# Interface edits in a minibinder against a Rhynchospora BolA-like protein

The starting design was a 67-residue minibinder that laid two helices against a BolA-like protein from Rhynchospora. All structures and binding changes described here were computed predictions, not measurements.

Target sequence: MGVTKEEVETTLTSALKPTHLEVIDTSGGCGASFEVEIVSEQFEGKRLLERHRLVNTALAEQMKQIHALSIKKALTPAQWKPEDKPQE

Starting design: SPGVVDEEEMKGLIRDNYRIHRRMAKRHGKKARAIMRAFYLFARELARENGFSEAEFERLLNEVKNQ

This is the structural model for those sequences.
């Protein structure tokens, strides 16, 4: 029906080469709303606003079809510390 | 983490997300109310996570809407 979780994952992987990526379809399977947690070296030296803009730019085509995008985390690998990583 | 996201940066985050969801609401008019609700909840939580009070968030949001 809409944008798939896998399409979002593939697009962000190609554009930002994340070391960690989590994409959740929050629209009950309709592909209309997504939450994203992304860790990428490409965020190094960038403020949070610029990191959000990189993600939004990467998903520009998907933005034409989805109803919501929530970037829950946009971190560098250094900010994603091993001792603080989620275990799930 | 005080000092990570200042007021001008948070306002920019709110503004960008507001504009994005407004465009989505325009395209998907039957869902516009739900789309703008999703924006609001996300923006409020983003502000809270970065150290902004509810009052500070509401003030910044009003400033964005009135620009």
């Amino acid at each position: 029906m809409g944008v798939t979780k896998e399409e979002v994952e593939t697009t962000l992987t190609s554009a930002l080469k994340p070391t960690h990526l989590e994409v959740i379809d929050t629209s009950g399977g309709c592909g209309a709303s997504f939450e994203v947690e992304i860790v990428s070296e490409q965020f190094e030296g960038k403020r949070l606003l610029e990191r959000h803009r990189l993600v939004n730019t990467a998903l520009a085509e998907q933005m034409k079809q989805i109803h919501a995008l929530s970037i829950k985390k946009a971190l560098t690998p250094a900010q994603w510390k091993p001792e603080d990583k989620p275990q799930e | 983490s005080p000092g990570v996201v200042d007021e001008e940066e948070m306002k920019g985050l709110i503004r960008d997300n507001y504009r994005i969801h407004r465009r989505m609401a325009k395209r998907h008019g039957k869902k516009a109310r739900a789309i703008m609700r999703a924006f609001y909840l996300f923006a409020r939580e983003l502000a809270r996570e970065n150290g902004f009070s509810e009052a500070e968030f509401e003030r910044l949001l009003n400033e964005v809407k009135n620009q």

At one end of the interface, binder D6 and E9 formed salt bridges with target R47, and binder L13 rested against target L48, L49 and H52. The first helix continued past target R53 and N56 toward A68. At the other end, the binder's connecting loop and adjoining helices gathered around target H67. The second helix ran back across target S70 and I71 to H52. Each variant was made from the template, the best design at that point, and all edited positions belong to the binder.

## The first helix and the connecting loop

As a result of H to Y at position 21, predicted affinity toward the target was gained. Both residues lay against target A68, but tyrosine added a hydrogen bond to the backbone of target L69. Its longer reach probably brought a hydroxyl to the edge of that strand. This variant became the template.

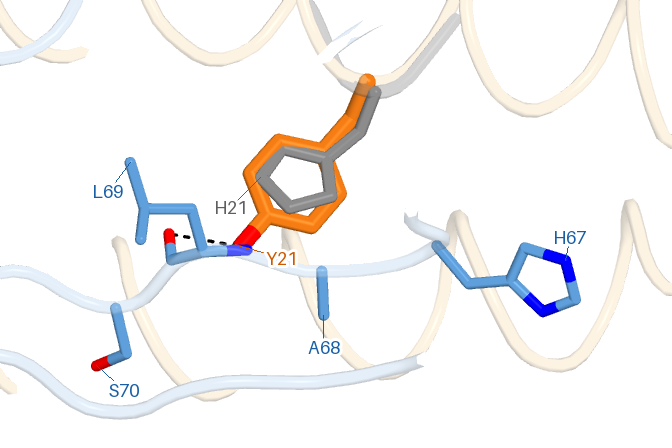
H to Y at position 21, with the old side chain in gray, the new one in orange and target H67, A68, L69 and S70 in blue. Each close-up shows one of several predicted models, with close polar atoms joined by dashes; only those that persist from model to model count as bonds in the text.

For R to L at position 19, predicted binding was about the same as the template's. Neither residue made a lasting contact with the target, which may explain why losing the charge mattered little. The edit was not kept.

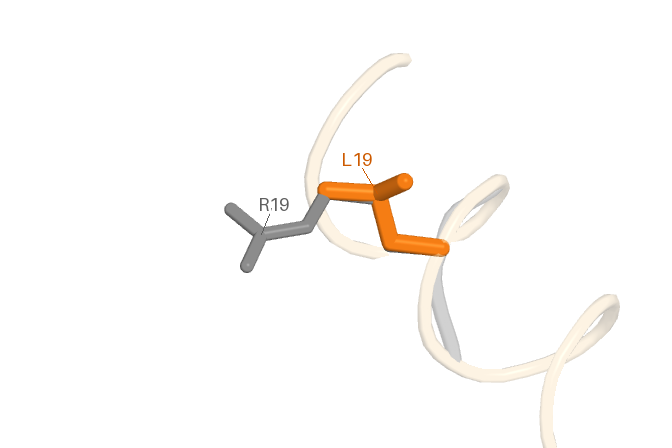
R to L at position 19, with no target residue near enough to show.

With K to R at position 31, modelled engagement of the target persisted essentially unchanged. Arginine leaned on target H67 as lysine had and added a hydrogen bond to it, while binder H28 lost contact with target Q65. The gain and loss may have cancelled, and lysine stayed.

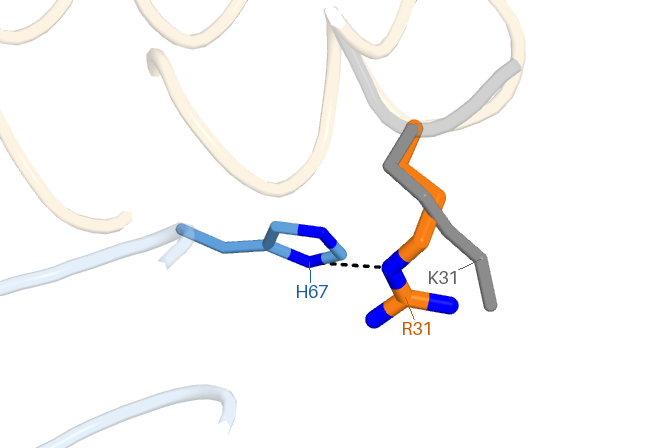
K to R at position 31, beside target H67.

The predicted effect of R to K at position 27 with F to R at position 42 was negative. Lysine preserved the contact with target K64. On the second helix, phenylalanine had covered target S70 and I71; arginine hydrogen-bonded to S70 and the I71 backbone but brought its positive charge near target K72. Repulsion and lost aromatic packing may have outweighed the new bonds, although neither edit was tested alone. Both were dropped.

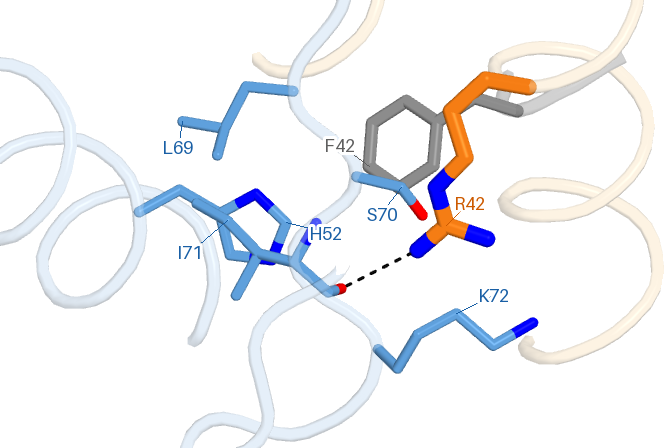
F to R at position 42, near target H52, S70, I71 and K72.

## Around target R47 and H52

After N to S at position 17, much of the predicted affinity was lost. Asparagine had only grazed target H52, yet the serine variant could not be placed confidently on the target. So light a contact does not explain so large a loss. The template kept asparagine.

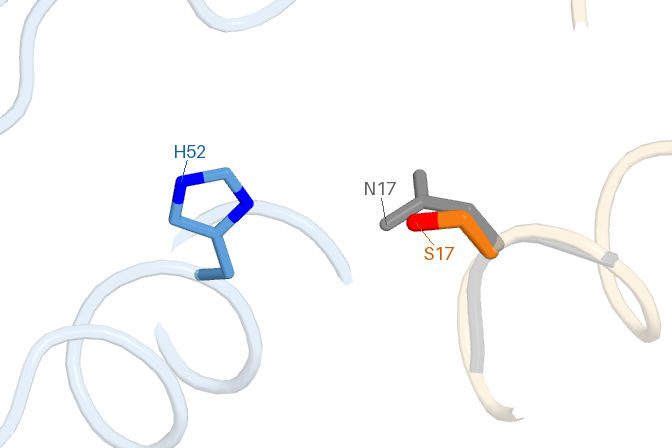
N to S at position 17, overlaid on the template's pose beside target H52.

For F to M at position 42 with N to I at position 50, predicted binding was far weaker than the template's. Binder F42 had lain across target S70 and I71, whereas binder N50 had only brushed target L48. The variant had no reliable pose and was set aside. Loss of the ring would fit both substitutions at position 42, but each came with a second edit.

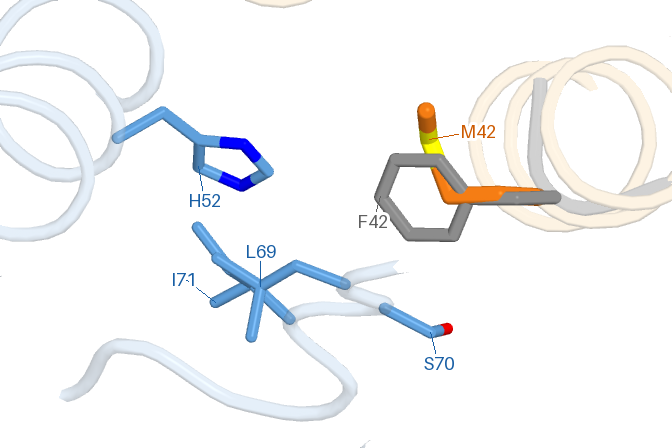
F to M at position 42, overlaid on the template's pose near target H52, L69, S70 and I71.

With E to L at position 9, modelled engagement waned sharply. Glutamate had paired with target R47 and hydrogen-bonded to the backbone of target L48 and L49, at the start of a helix. Exposed backbone amides at such a site suit a carboxylate, and leucine can supply neither interaction. That probably explains why no dependable pose emerged, and the edit was rejected.

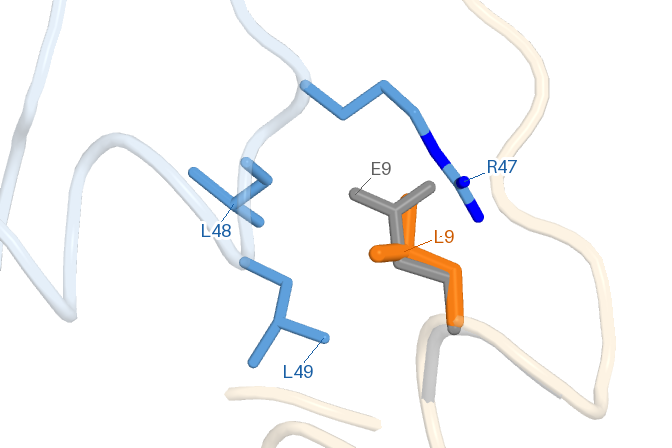
E to L at position 9, overlaid on the template's pose beside target R47, L48 and L49.

The computed effect of S to D at position 1 with N to A at position 17 was strongly negative. Serine had made no stable target contact, and asparagine only a marginal one with target H52. The variant's placement was uncertain, and it was discarded. The earlier serine substitution suggests that shortening residue 17 was costly, though the aspartate may have contributed.

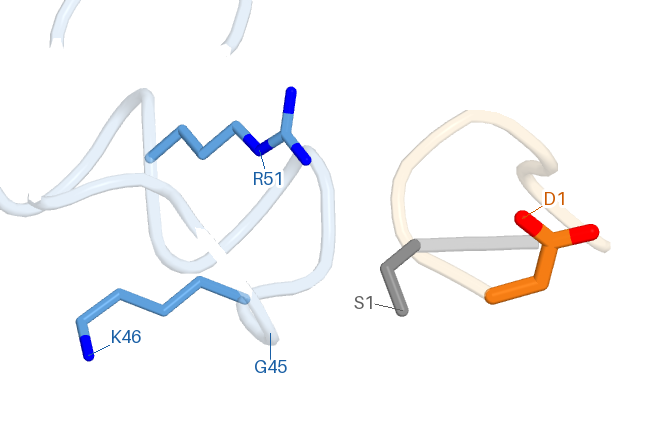
S to D at position 1, overlaid on the template's pose near target G45, K46 and R51.

As a result of S to N at position 1, predicted affinity was neither gained nor lost. This terminal residue had no consistent target partner before or after, so the polar swap seemed to have little to disturb. Serine remained.

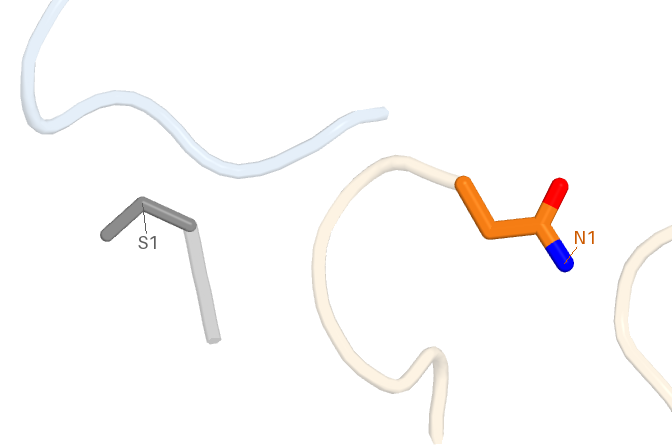
S to N at position 1, with the template overlaid on the variant's pose and no target residue in range.

For S to N at position 1 with L to F at position 13, predicted binding fell far below the template's. Leucine had nestled among target L48, L49 and H52, and the variant found no convincing pose. Because the terminal edit had been neutral alone, phenylalanine was the likely cause, perhaps being too bulky for that space. Neither edit was retained.

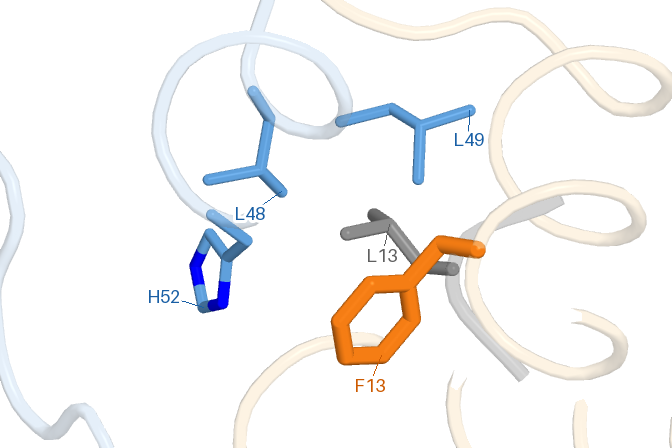
L to F at position 13, among target L48, L49 and H52.

## The target's H67 loop and the interface margins

With Y to N at position 21, modelled engagement dropped steeply. Asparagine gave up the packing against target A68 and the bond to the L69 backbone, and only skimmed target H67. Binder H28 gained a hydrogen bond to target H67 but left Q65. Asparagine appeared too short to reach the strand that both ring side chains had touched, and tyrosine stayed.

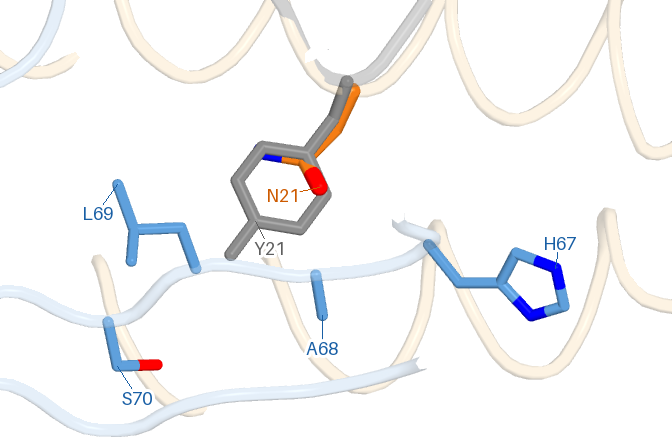
Y to N at position 21, beside target H67, A68, L69 and S70.

The effect of H to L at position 28 on predicted binding was strongly negative. Histidine had hydrogen-bonded to the backbone of target K64 and touched Q65 and H67, whereas leucine kept only the H67 contact. A new bond from binder R27 to the backbone of target M63 apparently did not compensate. This stretch of the target seemed to prefer a polar partner, and histidine was retained.

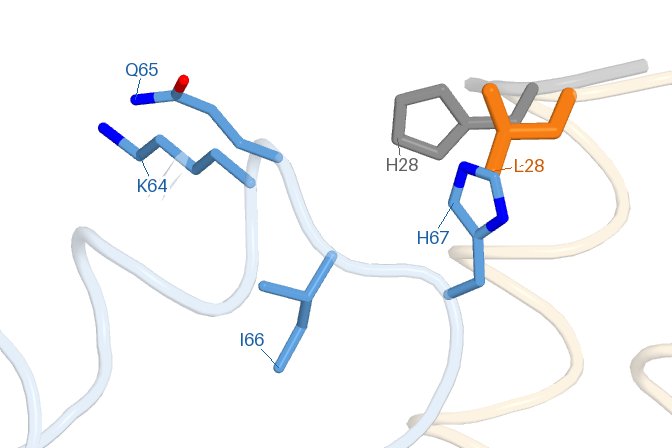
H to L at position 28, beside target K64, Q65, I66 and H67.

After A to T at position 43, expected affinity showed no clear gain or loss. Neither residue steadily touched the target, although neighboring binder F42 traded its contact with target I71 for one with A68. The exchange appeared roughly even, and the edit was not adopted.

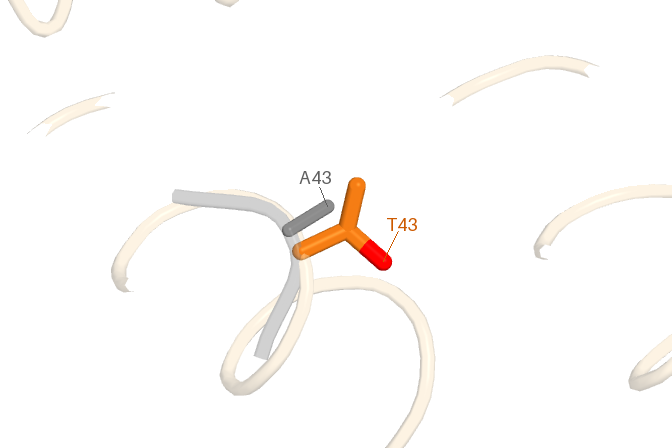
A to T at position 43, with no target residue close enough to draw.

For R to Q at position 27 with H to L at position 28, computed binding was greatly weakened. Glutamine scarcely reached target K64, against which arginine had rested, and leucine again lost the K64 backbone bond and the Q65 contact. Leucine alone had already caused a large loss, so the share due to glutamine was unclear. The template stood.

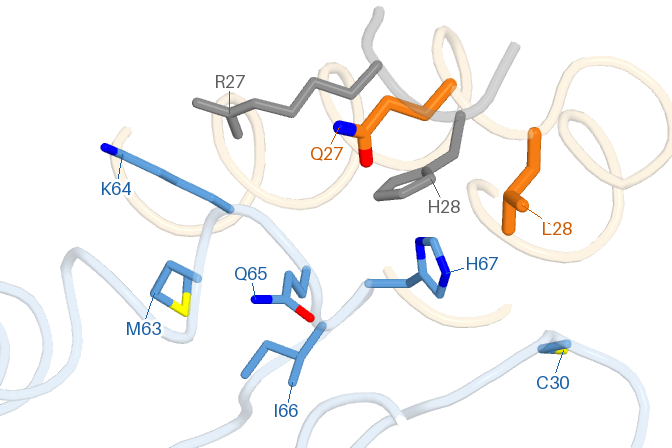
R to Q at position 27 and H to L at position 28, near target M63, K64, Q65, I66 and H67.

With G to D at position 3, predicted engagement held about level. Glycine had lacked a regular partner, while aspartate hydrogen-bonded to target Q79. A peripheral bond from a loop may barely repay the cost of displacing water and restricting motion. The edit was not carried forward.

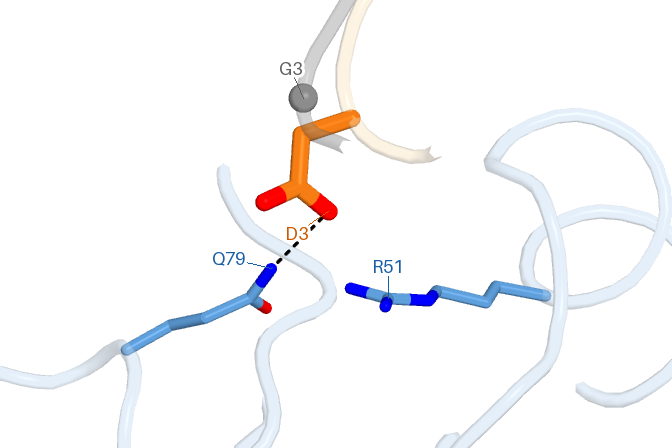
G to D at position 3, near target R51 and Q79.

The modelled effect of I to T at position 35 on binding was neutral. Nonpolar contact with target H67 gave way to a hydrogen bond with its backbone. Binder Y21 also gained contact with target L69 and a bond to S70, and binder M24 settled against target A68. These additions may only have offset the lost packing, and isoleucine stayed.

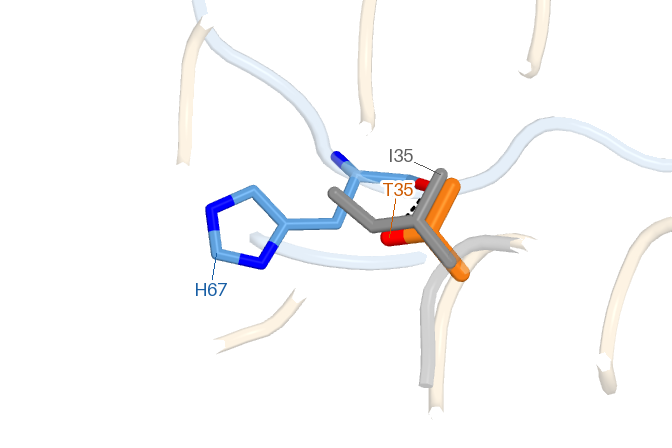
I to T at position 35, beside target H67.

## Side chains facing target H52 and H67

As a result of N to H at position 17 with E to Q at position 49, predicted affinity rose. Histidine formed a hydrogen bond with target H52, which asparagine had hardly reached, while residue 49 remained at the fringe of target K72. Better reach at position 17 would also fit the losses with serine and alanine, but the two edits were not separated. Both entered the template.

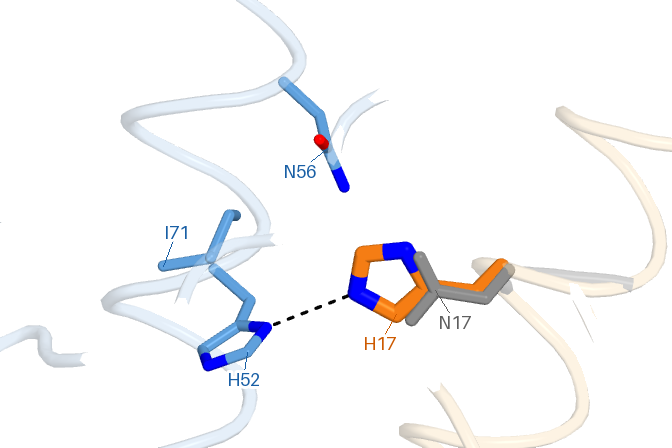
N to H at position 17, near target H52, N56 and I71.

For L to F at position 46, predicted binding was far weaker than in the new template. Phenylalanine kept leucine's contact with target H52 and added target L48, but binder F42 lost target I71. That contact had been lost without penalty in the position 43 variant, so crowding by the larger ring may have mattered more. Leucine was kept.

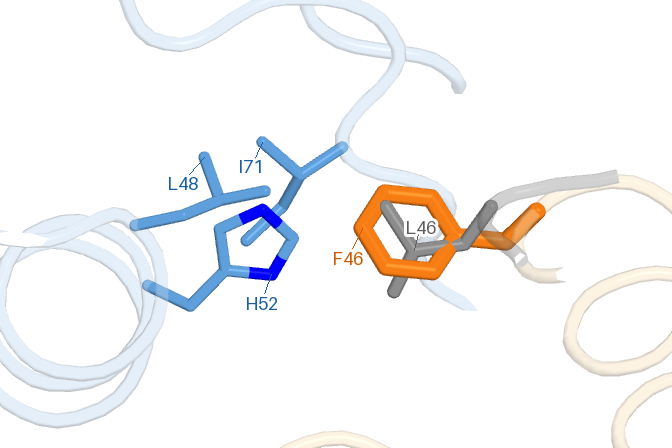
L to F at position 46, near target L48, H52 and I71.

With K to W at position 31 and I to R at position 35, modelled engagement waned. Both new residues lay against target H67, as their predecessors had, and arginine added hydrogen bonds to H67 and the I66 backbone. Binder H28, however, lost its hold on H67. The two larger side chains may together have displaced it, and neither was adopted.

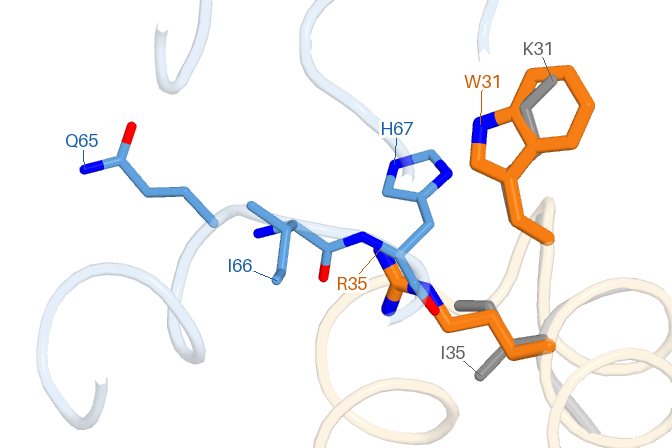
K to W at position 31 and I to R at position 35, beside target Q65, I66 and H67.

## The whole interface

The best design carried H to Y at position 21, N to H at position 17 and E to Q at position 49. Its predicted binding was far better than the starting design's, and its interface was modelled with confidence.

Final design: SPGVVDEEEMKGLIRDHYRIYRRMAKRHGKKARAIMRAFYLFARELARQNGFSEAEFERLLNEVKNQ

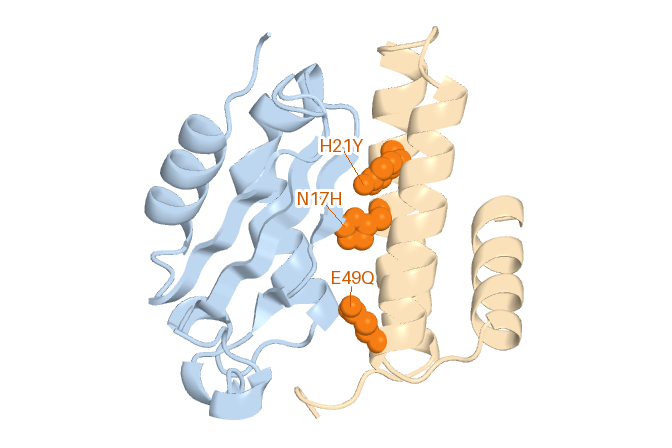
The final complex, with the target in pale blue, the binder in pale orange and side chains that differ from the start as orange spheres.

The predictions favored a binder with a carboxylate at position 9 for target R47 and the adjacent backbone, and tyrosine at position 21 for the strand at target A68 and L69. They also favored histidine at position 28 beside the target's H67 loop and, probably, a polar residue at position 17 long enough to bond with target H52. Leucine suited positions 13 and 46, while phenylalanine appeared to suit position 42, on evidence from paired edits only.

The same predictions argued against larger rings at positions 13 and 46, short side chains at 17 and 21, and leucine at 9 or 28. More tentatively, they disfavored positive charge near target K72 and combined bulk at positions 31 and 35. Extra hydrogen bonds from positions 3, 31 and 35 brought no predicted benefit, whereas both gains came with new bonds from the middle of the first helix.